Student: The target is a blue (type 1) copper domain-containing protein from Hoyosella: MAVGCGSESDATESAVVHDGDGPAIVQATNMEFSPHTIVIGVGDTVEWFFNDGPIEHNVVGVGDSAPQDFASPMVALDSWSYTFTEAGEYDYVCTIHPQKTGRVIVE

The starting binder is an antibody Fv: VH: DVQLKQSGPGLVQPSQSLSITCTVSGFSLSMYSVHWVRQSPGKGLEWLGVISANGKLRYNAAFISRLTISKDNSKSQVFFKMNSLQANDTGIYYCGRLLGTPDGTYWGQGTSVTVSS VL: DIQMTQTTSSLSASLGDRVTISCRASQDIDDYLNWYQQKPDGTVKLLIYYADNLASGVPSRFSGSGSGTDYSLTISNLEQEDIATYFCQQSEDFPLTFGGGTKLEIK

The predicted pose of the binder on its target:
Amino acid sequence: MAVGCGSESDATESAVVHDGDGPAIVQATNMEFSPHTIVIGVGDTVEWFFNDGPIEHNVVGVGDSAPQDFASPMVALDSWSYTFTEAGEYDYVCTIHPQKTGRVIVE
Amino acid sequence: DVQLKQSGPGLVQPSQSLSITCTVSGFSLSMYSVHWVRQSPGKGLEWLGVISANGKLRYNAAFISRLTISKDNSKSQVFFKMNSLQANDTGIYYCGRLLGTPDGTYWGQGTSVTVSS
Amino acid sequence: DIQMTQTTSSLSASLGDRVTISCRASQDIDDYLNWYQQKPDGTVKLLIYYADNLASGVPSRFSGSGSGTDYSLTISNLEQEDIATYFCQQSEDFPLTFGGGTKLEIK
């Protein structure tokens, strides 16, 4: 945590900041979500592209504060979008590949 | 909990159509794909196609001209129809959730299909 | 289409033995390789996914290995219930394809 002075998490150091007008993009490929952590603004949309061939994935929010509708179907070679309307940190997983995790930081 | 139950005729005349209904329980068709596979003495296991959670279809190119897969989410049913059956289409036809994951895969009981020569 | 080859169509082994079943892909499949067990009554069960991950409820005497084009299923300490046919299956690309199977018998 050399940047910005503090004991911030490693996820902050690896975060990718969304800076465009279109959806923030996460690729579901190579059995991972890339980037793992993305930073967006309130009201922004994230679009997951499931480009891992025939392998099916989903995106499901985890934790007590996760929105109930932050849950995609199982898909392959398709995309799914979710719009975040409240600031916070939103962890998610693929429910059938539990090591496949990600985070959306909404500022 | 998760079950896939198959129905449909087992004996088919040459050039006729095969129709199988796969009724699912313990999961929603709006959330999961259903795949179709057959097993035959001559060709072993062959993947035939898939209908995805959002209704998108993929077919094995070898079967695309004579195969139709569809579903009705509200009835929890997936429909399989294959036209122009010949003797080498004899085998056991399965529907299934083919996710290679800790939850495992779920296969229907199979529909034994005999095409008289 | 990616061809999956199991050159050994049948094996006989004794209780307690260690057996290895081989599977070869016609091209690199990046560990997108599953192993299935089909019991004599026709029921099919996933054993191994993503080359070397044990599926839920599968005994630890089953293991998967390999990479690239060459993959193996190993059964240690063979038991009577392991009488079955074993199939590999690739999920790197559509169409999904299966090996020809290896029938295991206990003598």

How does it sit?

Tutor: All structures and outcomes here are computed predictions, and real binding may differ. Numbering runs sequentially along each chain, without an antibody scheme.

Heavy M31 and Y32 in CDR-H1 cover target P73 and M74, while CDR-H2 meets target D78. In CDR-H3, heavy L99 lies against target E56, M74 and I96. The light chain contacts target M31, D52, P54, I55 and L77.

Student: What does light E92→L do?

Tutor: It is predicted to be neutral. Glutamate and leucine alike only graze target G53 and P54 from CDR-L3, so the added hydrophobicity probably has little to cover. Elsewhere, heavy P102 picks up target I96 and P98, while heavy L99 loses target M74. The starting design remains our template, the best so far.

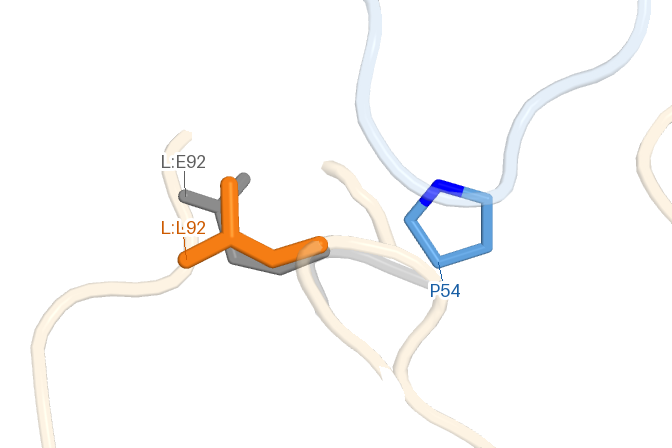
Light E92→L near target P54, with the old side chain gray, the new one orange and target residues blue. Only one of the repeated predictions is pictured each time, with dashes for its possible hydrogen bonds; the description keeps to bonds found in a majority of the models.

Student: And light E92→Y with light F94→L?

Tutor: Predicted binding is far weaker. In the template, light F94 rests on target P54 and L77, while light E92 is peripheral. The mutant cannot be placed reliably, so contacts cannot explain the loss or assign it to either swap.

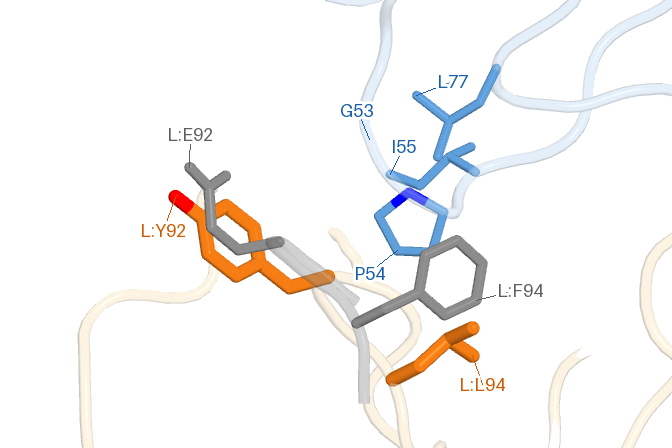
Light E92→Y and F94→L with target G53, P54, I55 and L77.

Student: How about heavy Y32→V with heavy L99→K?

Tutor: That is a large predicted loss. Both original residues touch target M74, and the leucine also reaches target E56 and I96. A charge may be poorly tolerated beside the methionine and isoleucine, but this double mutant has no trustworthy pose to confirm it.

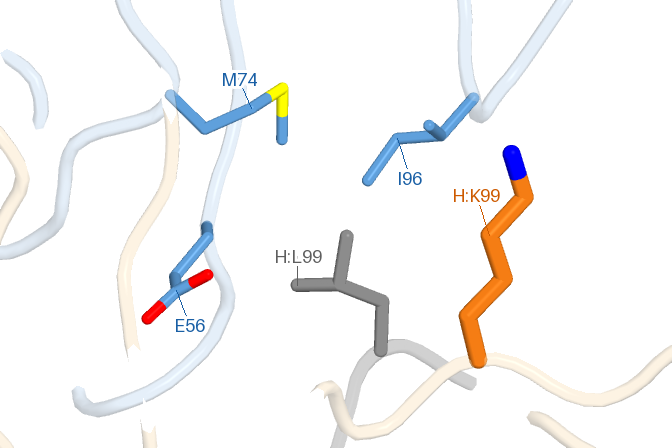
Heavy L99→K laid onto the template's pose, beside target E56, M74 and I96.

Student: What about heavy G100→P with light Y32→N?

Tutor: This mutant outperforms the template in silico and replaces it. The tyrosine in CDR-L1 contacts target M31 and I55 and hydrogen-bonds to target D52, whereas asparagine only brushes I55. Light Y50 also loses target M31, and heavy T101 loses target H97, so contacts do not explain the gain. Heavy 100 makes no lasting contact either way. Proline might stiffen CDR-H3, but neither swap is isolated.

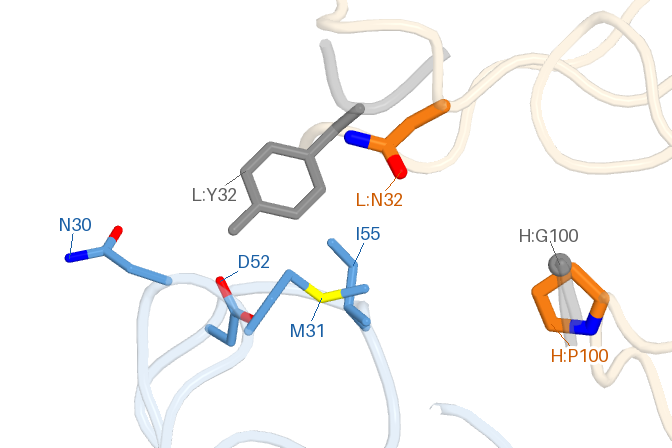
Light Y32→N and heavy G100→P with target N30, M31, D52 and I55.

Student: And heavy N54→K?

Tutor: Computed binding goes up, and the swap is kept. Asparagine in this CDR-H2 position hydrogen-bonds to target D78. Lysine lies along that aspartate, forms a salt bridge with it and hydrogen-bonds to the backbone of target S79, so its longer reach plausibly helps. Heavy R58 also settles against target L77.

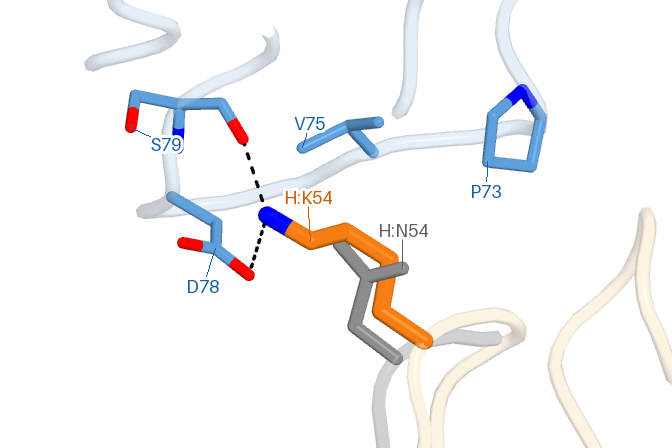
Heavy N54→K with target P73, V75, D78 and S79.

Student: What happens with heavy Y32→F?

Tutor: Predicted binding hardly changes, so tyrosine stays. Either ring rests on target M74, suggesting that the hydroxyl adds little.

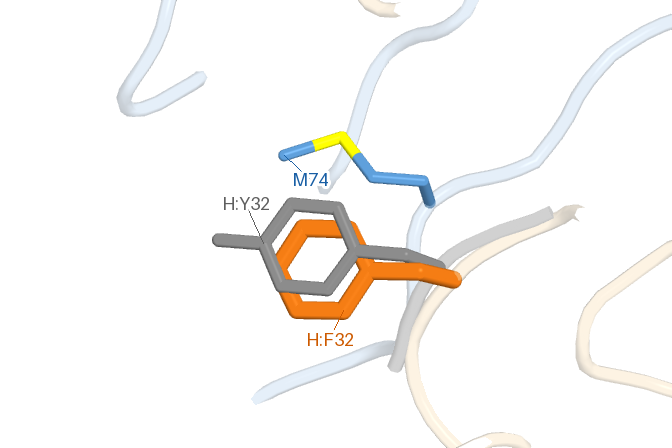
Heavy Y32→F beside target M74.

Student: And light S91→A?

Tutor: It ties with the template in silico and is not kept. Both small side chains only skim target P54 and I55, so there is apparently little to lose.

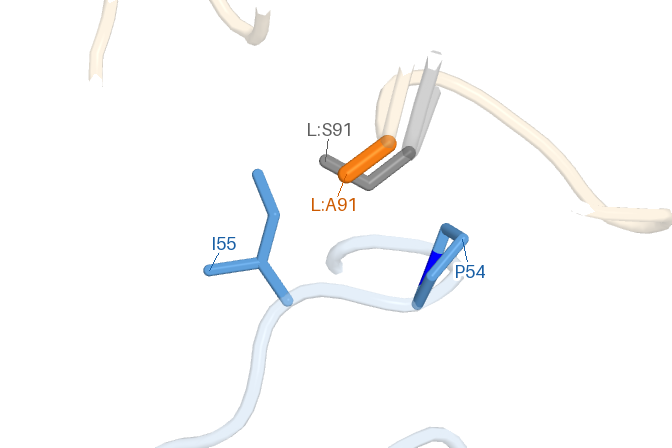
Light S91→A beside target P54 and I55.

Student: How does heavy L99→V with light E92→I fare?

Tutor: Computed binding goes down. Valine keeps the contact with target E56 but loses M74 and I96, while light 92 remains marginal near target P54. The shorter heavy-chain side chain is the likelier cause, though the swaps come together.

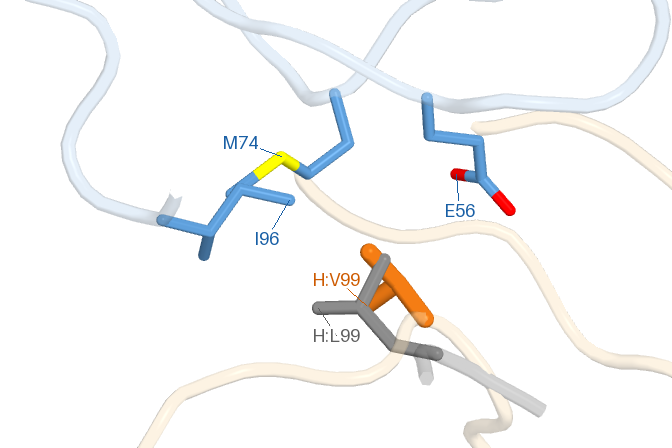
Heavy L99→V with target E56, M74 and I96.

Student: What about heavy Y32→F with heavy R58→V?

Tutor: The pair is predicted to be deleterious. Phenylalanine still covers target M74 and is neutral alone, which points to heavy 58 in CDR-H2. There arginine leans on target L77 and hydrogen-bonds to its backbone. Valine, short and nonpolar, does neither.

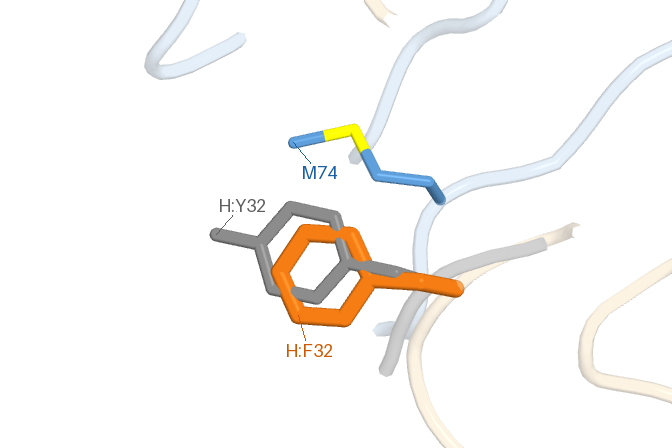
Heavy Y32→F, one swap of the pair, beside target M74.

Student: And heavy K54→Q with light F94→L?

Tutor: Computed binding stays about level, and the template stands. Glutamine gives up the salt bridge but hydrogen-bonds to target D78 and the S79 backbone, and touches target P73, so charge seems dispensable. Light L94 holds target P54 but loses L77. Unless the swaps offset each other, that leucine is tolerable, casting suspicion on light E92→Y in the earlier pairing.

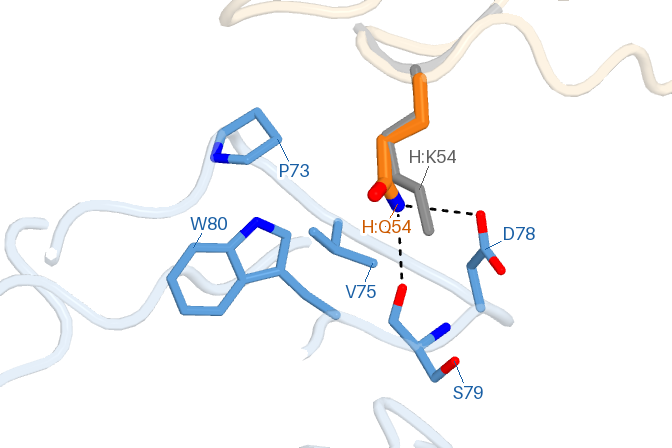
Heavy K54→Q with target P73, V75, D78, S79 and W80.

Student: What comes of heavy Y32→V with heavy L99→I?

Tutor: The mutant underperforms in silico. Valine scarcely reaches target M74, where the ring rests in the template. Isoleucine retains target E56 but loses M74 and I96. It is as large as leucine, so branching near the backbone may suit this spot poorly, although either swap could cause the decline.

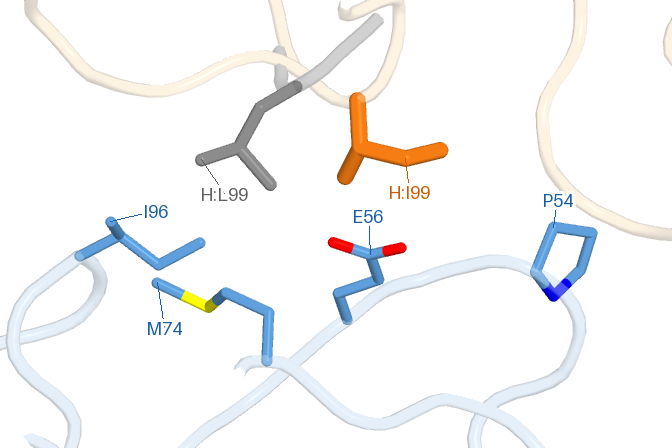
Heavy L99→I with target P54, E56, M74 and I96.

Student: And heavy K54→G?

Tutor: Predicted binding is weaker. Lysine's salt bridge to target D78 and hydrogen bond to the S79 backbone vanish, leaving a faint touch on D78. This position appears to need a side chain that spans the gap.

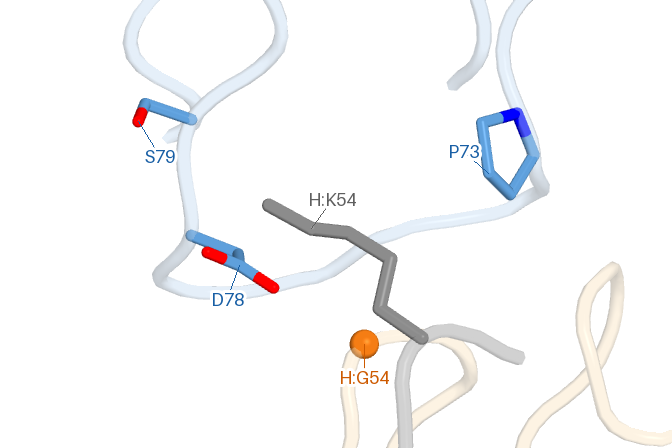
Heavy K54→G with target P73, D78 and S79.

Student: What does heavy T101→D do?

Tutor: It brings a predicted loss. Both residues contact target I96, but with aspartate present, heavy L99 loses its own contact with that isoleucine. A carboxylate, which prefers water, probably unsettles this hydrophobic patch.

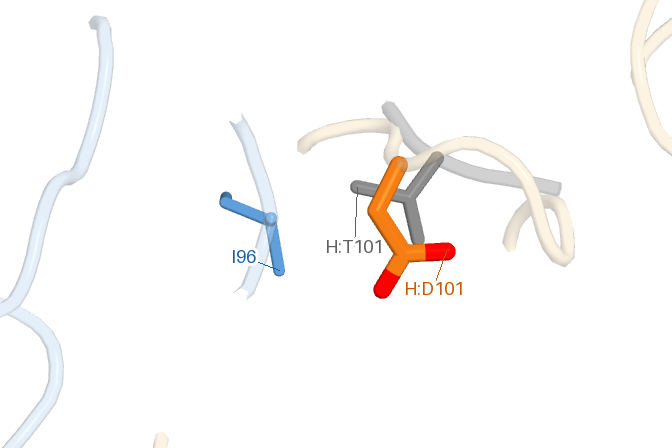
Heavy T101→D beside target I96.

Student: How about heavy S52→N with heavy K54→L?

Tutor: Predicted binding is stronger, and this becomes the template. Serine has no stable contact, whereas asparagine hydrogen-bonds to target D78 and the A76 backbone. Leucine trades lysine's polar bonds for packing across target P73, V75 and D78. Heavy K56 also gains packing against target L77, and light F94 against target G53. The swaps may divide the polar and hydrophobic work, but neither can be credited alone.

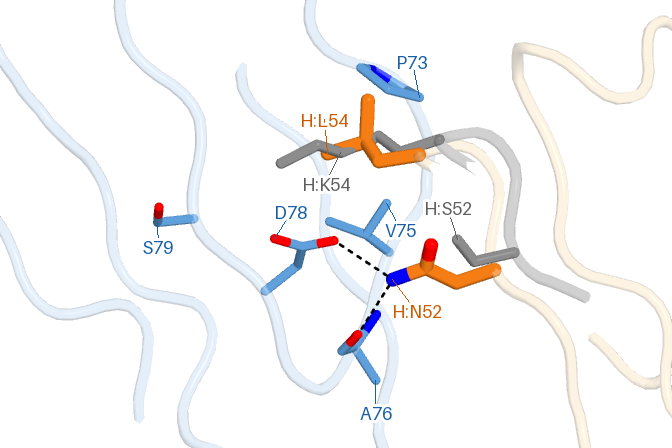
Heavy S52→N and K54→L with target P73, V75, A76, D78 and S79.

Student: And light N32→Q with light D93→S?

Tutor: They are predicted to be neutral and are not kept. The longer glutamine sits more fully against target I55 without evident benefit, while light 93 only grazes target P54 either way.

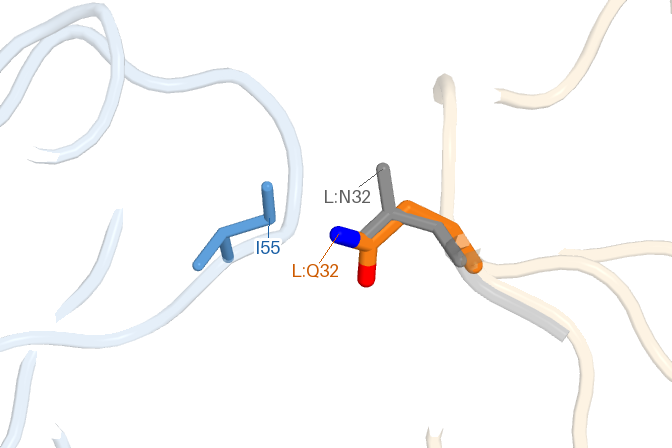
Light N32→Q beside target I55.

Student: Which design is best overall?

Tutor: The one carrying heavy S52→N, N54→L and G100→P with light Y32→N. It far outperforms the start in silico and has a confidently modelled interface: VH: DVQLKQSGPGLVQPSQSLSITCTVSGFSLSMYSVHWVRQSPGKGLEWLGVINALGKLRYNAAFISRLTISKDNSKSQVFFKMNSLQANDTGIYYCGRLLPTPDGTYWGQGTSVTVSS VL: DIQMTQTTSSLSASLGDRVTISCRASQDIDDNLNWYQQKPDGTVKLLIYYADNLASGVPSRFSGSGSGTDYSLTISNLEQEDIATYFCQQSEDFPLTFGGGTKLEIK

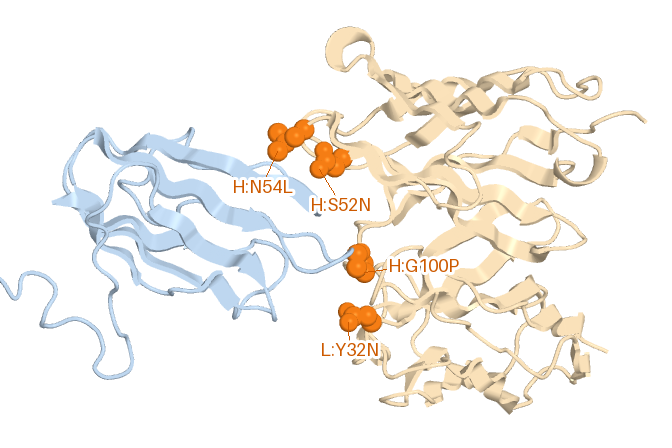
The final complex, with the target pale blue, the binder pale orange and side chains that differ from the start as orange spheres.

Student: So what does this target want from a binder?

Tutor: The predictions favor hydrophobic cover for target M74 and I96, with an aromatic ring at heavy 32, leucine at heavy 99 and threonine over aspartate at heavy 101. Nearby, heavy M31 hydrogen-bonds to the target M74 backbone and heavy S33 to target E56, though neither is varied.

Around target P73 to D78, they favor a hydrogen-bonding asparagine at heavy 52 paired with leucine at heavy 54, plus the long arginine at heavy 58. Light F94 and L96 cover target P54. Heavy P100 with light N32 is also favored, for unclear reasons.

They argue against glycine at heavy 54, valine at heavy 58 and, on evidence from paired swaps only, lysine or beta-branched residues at heavy 99, valine at heavy 32 and tyrosine at light 92.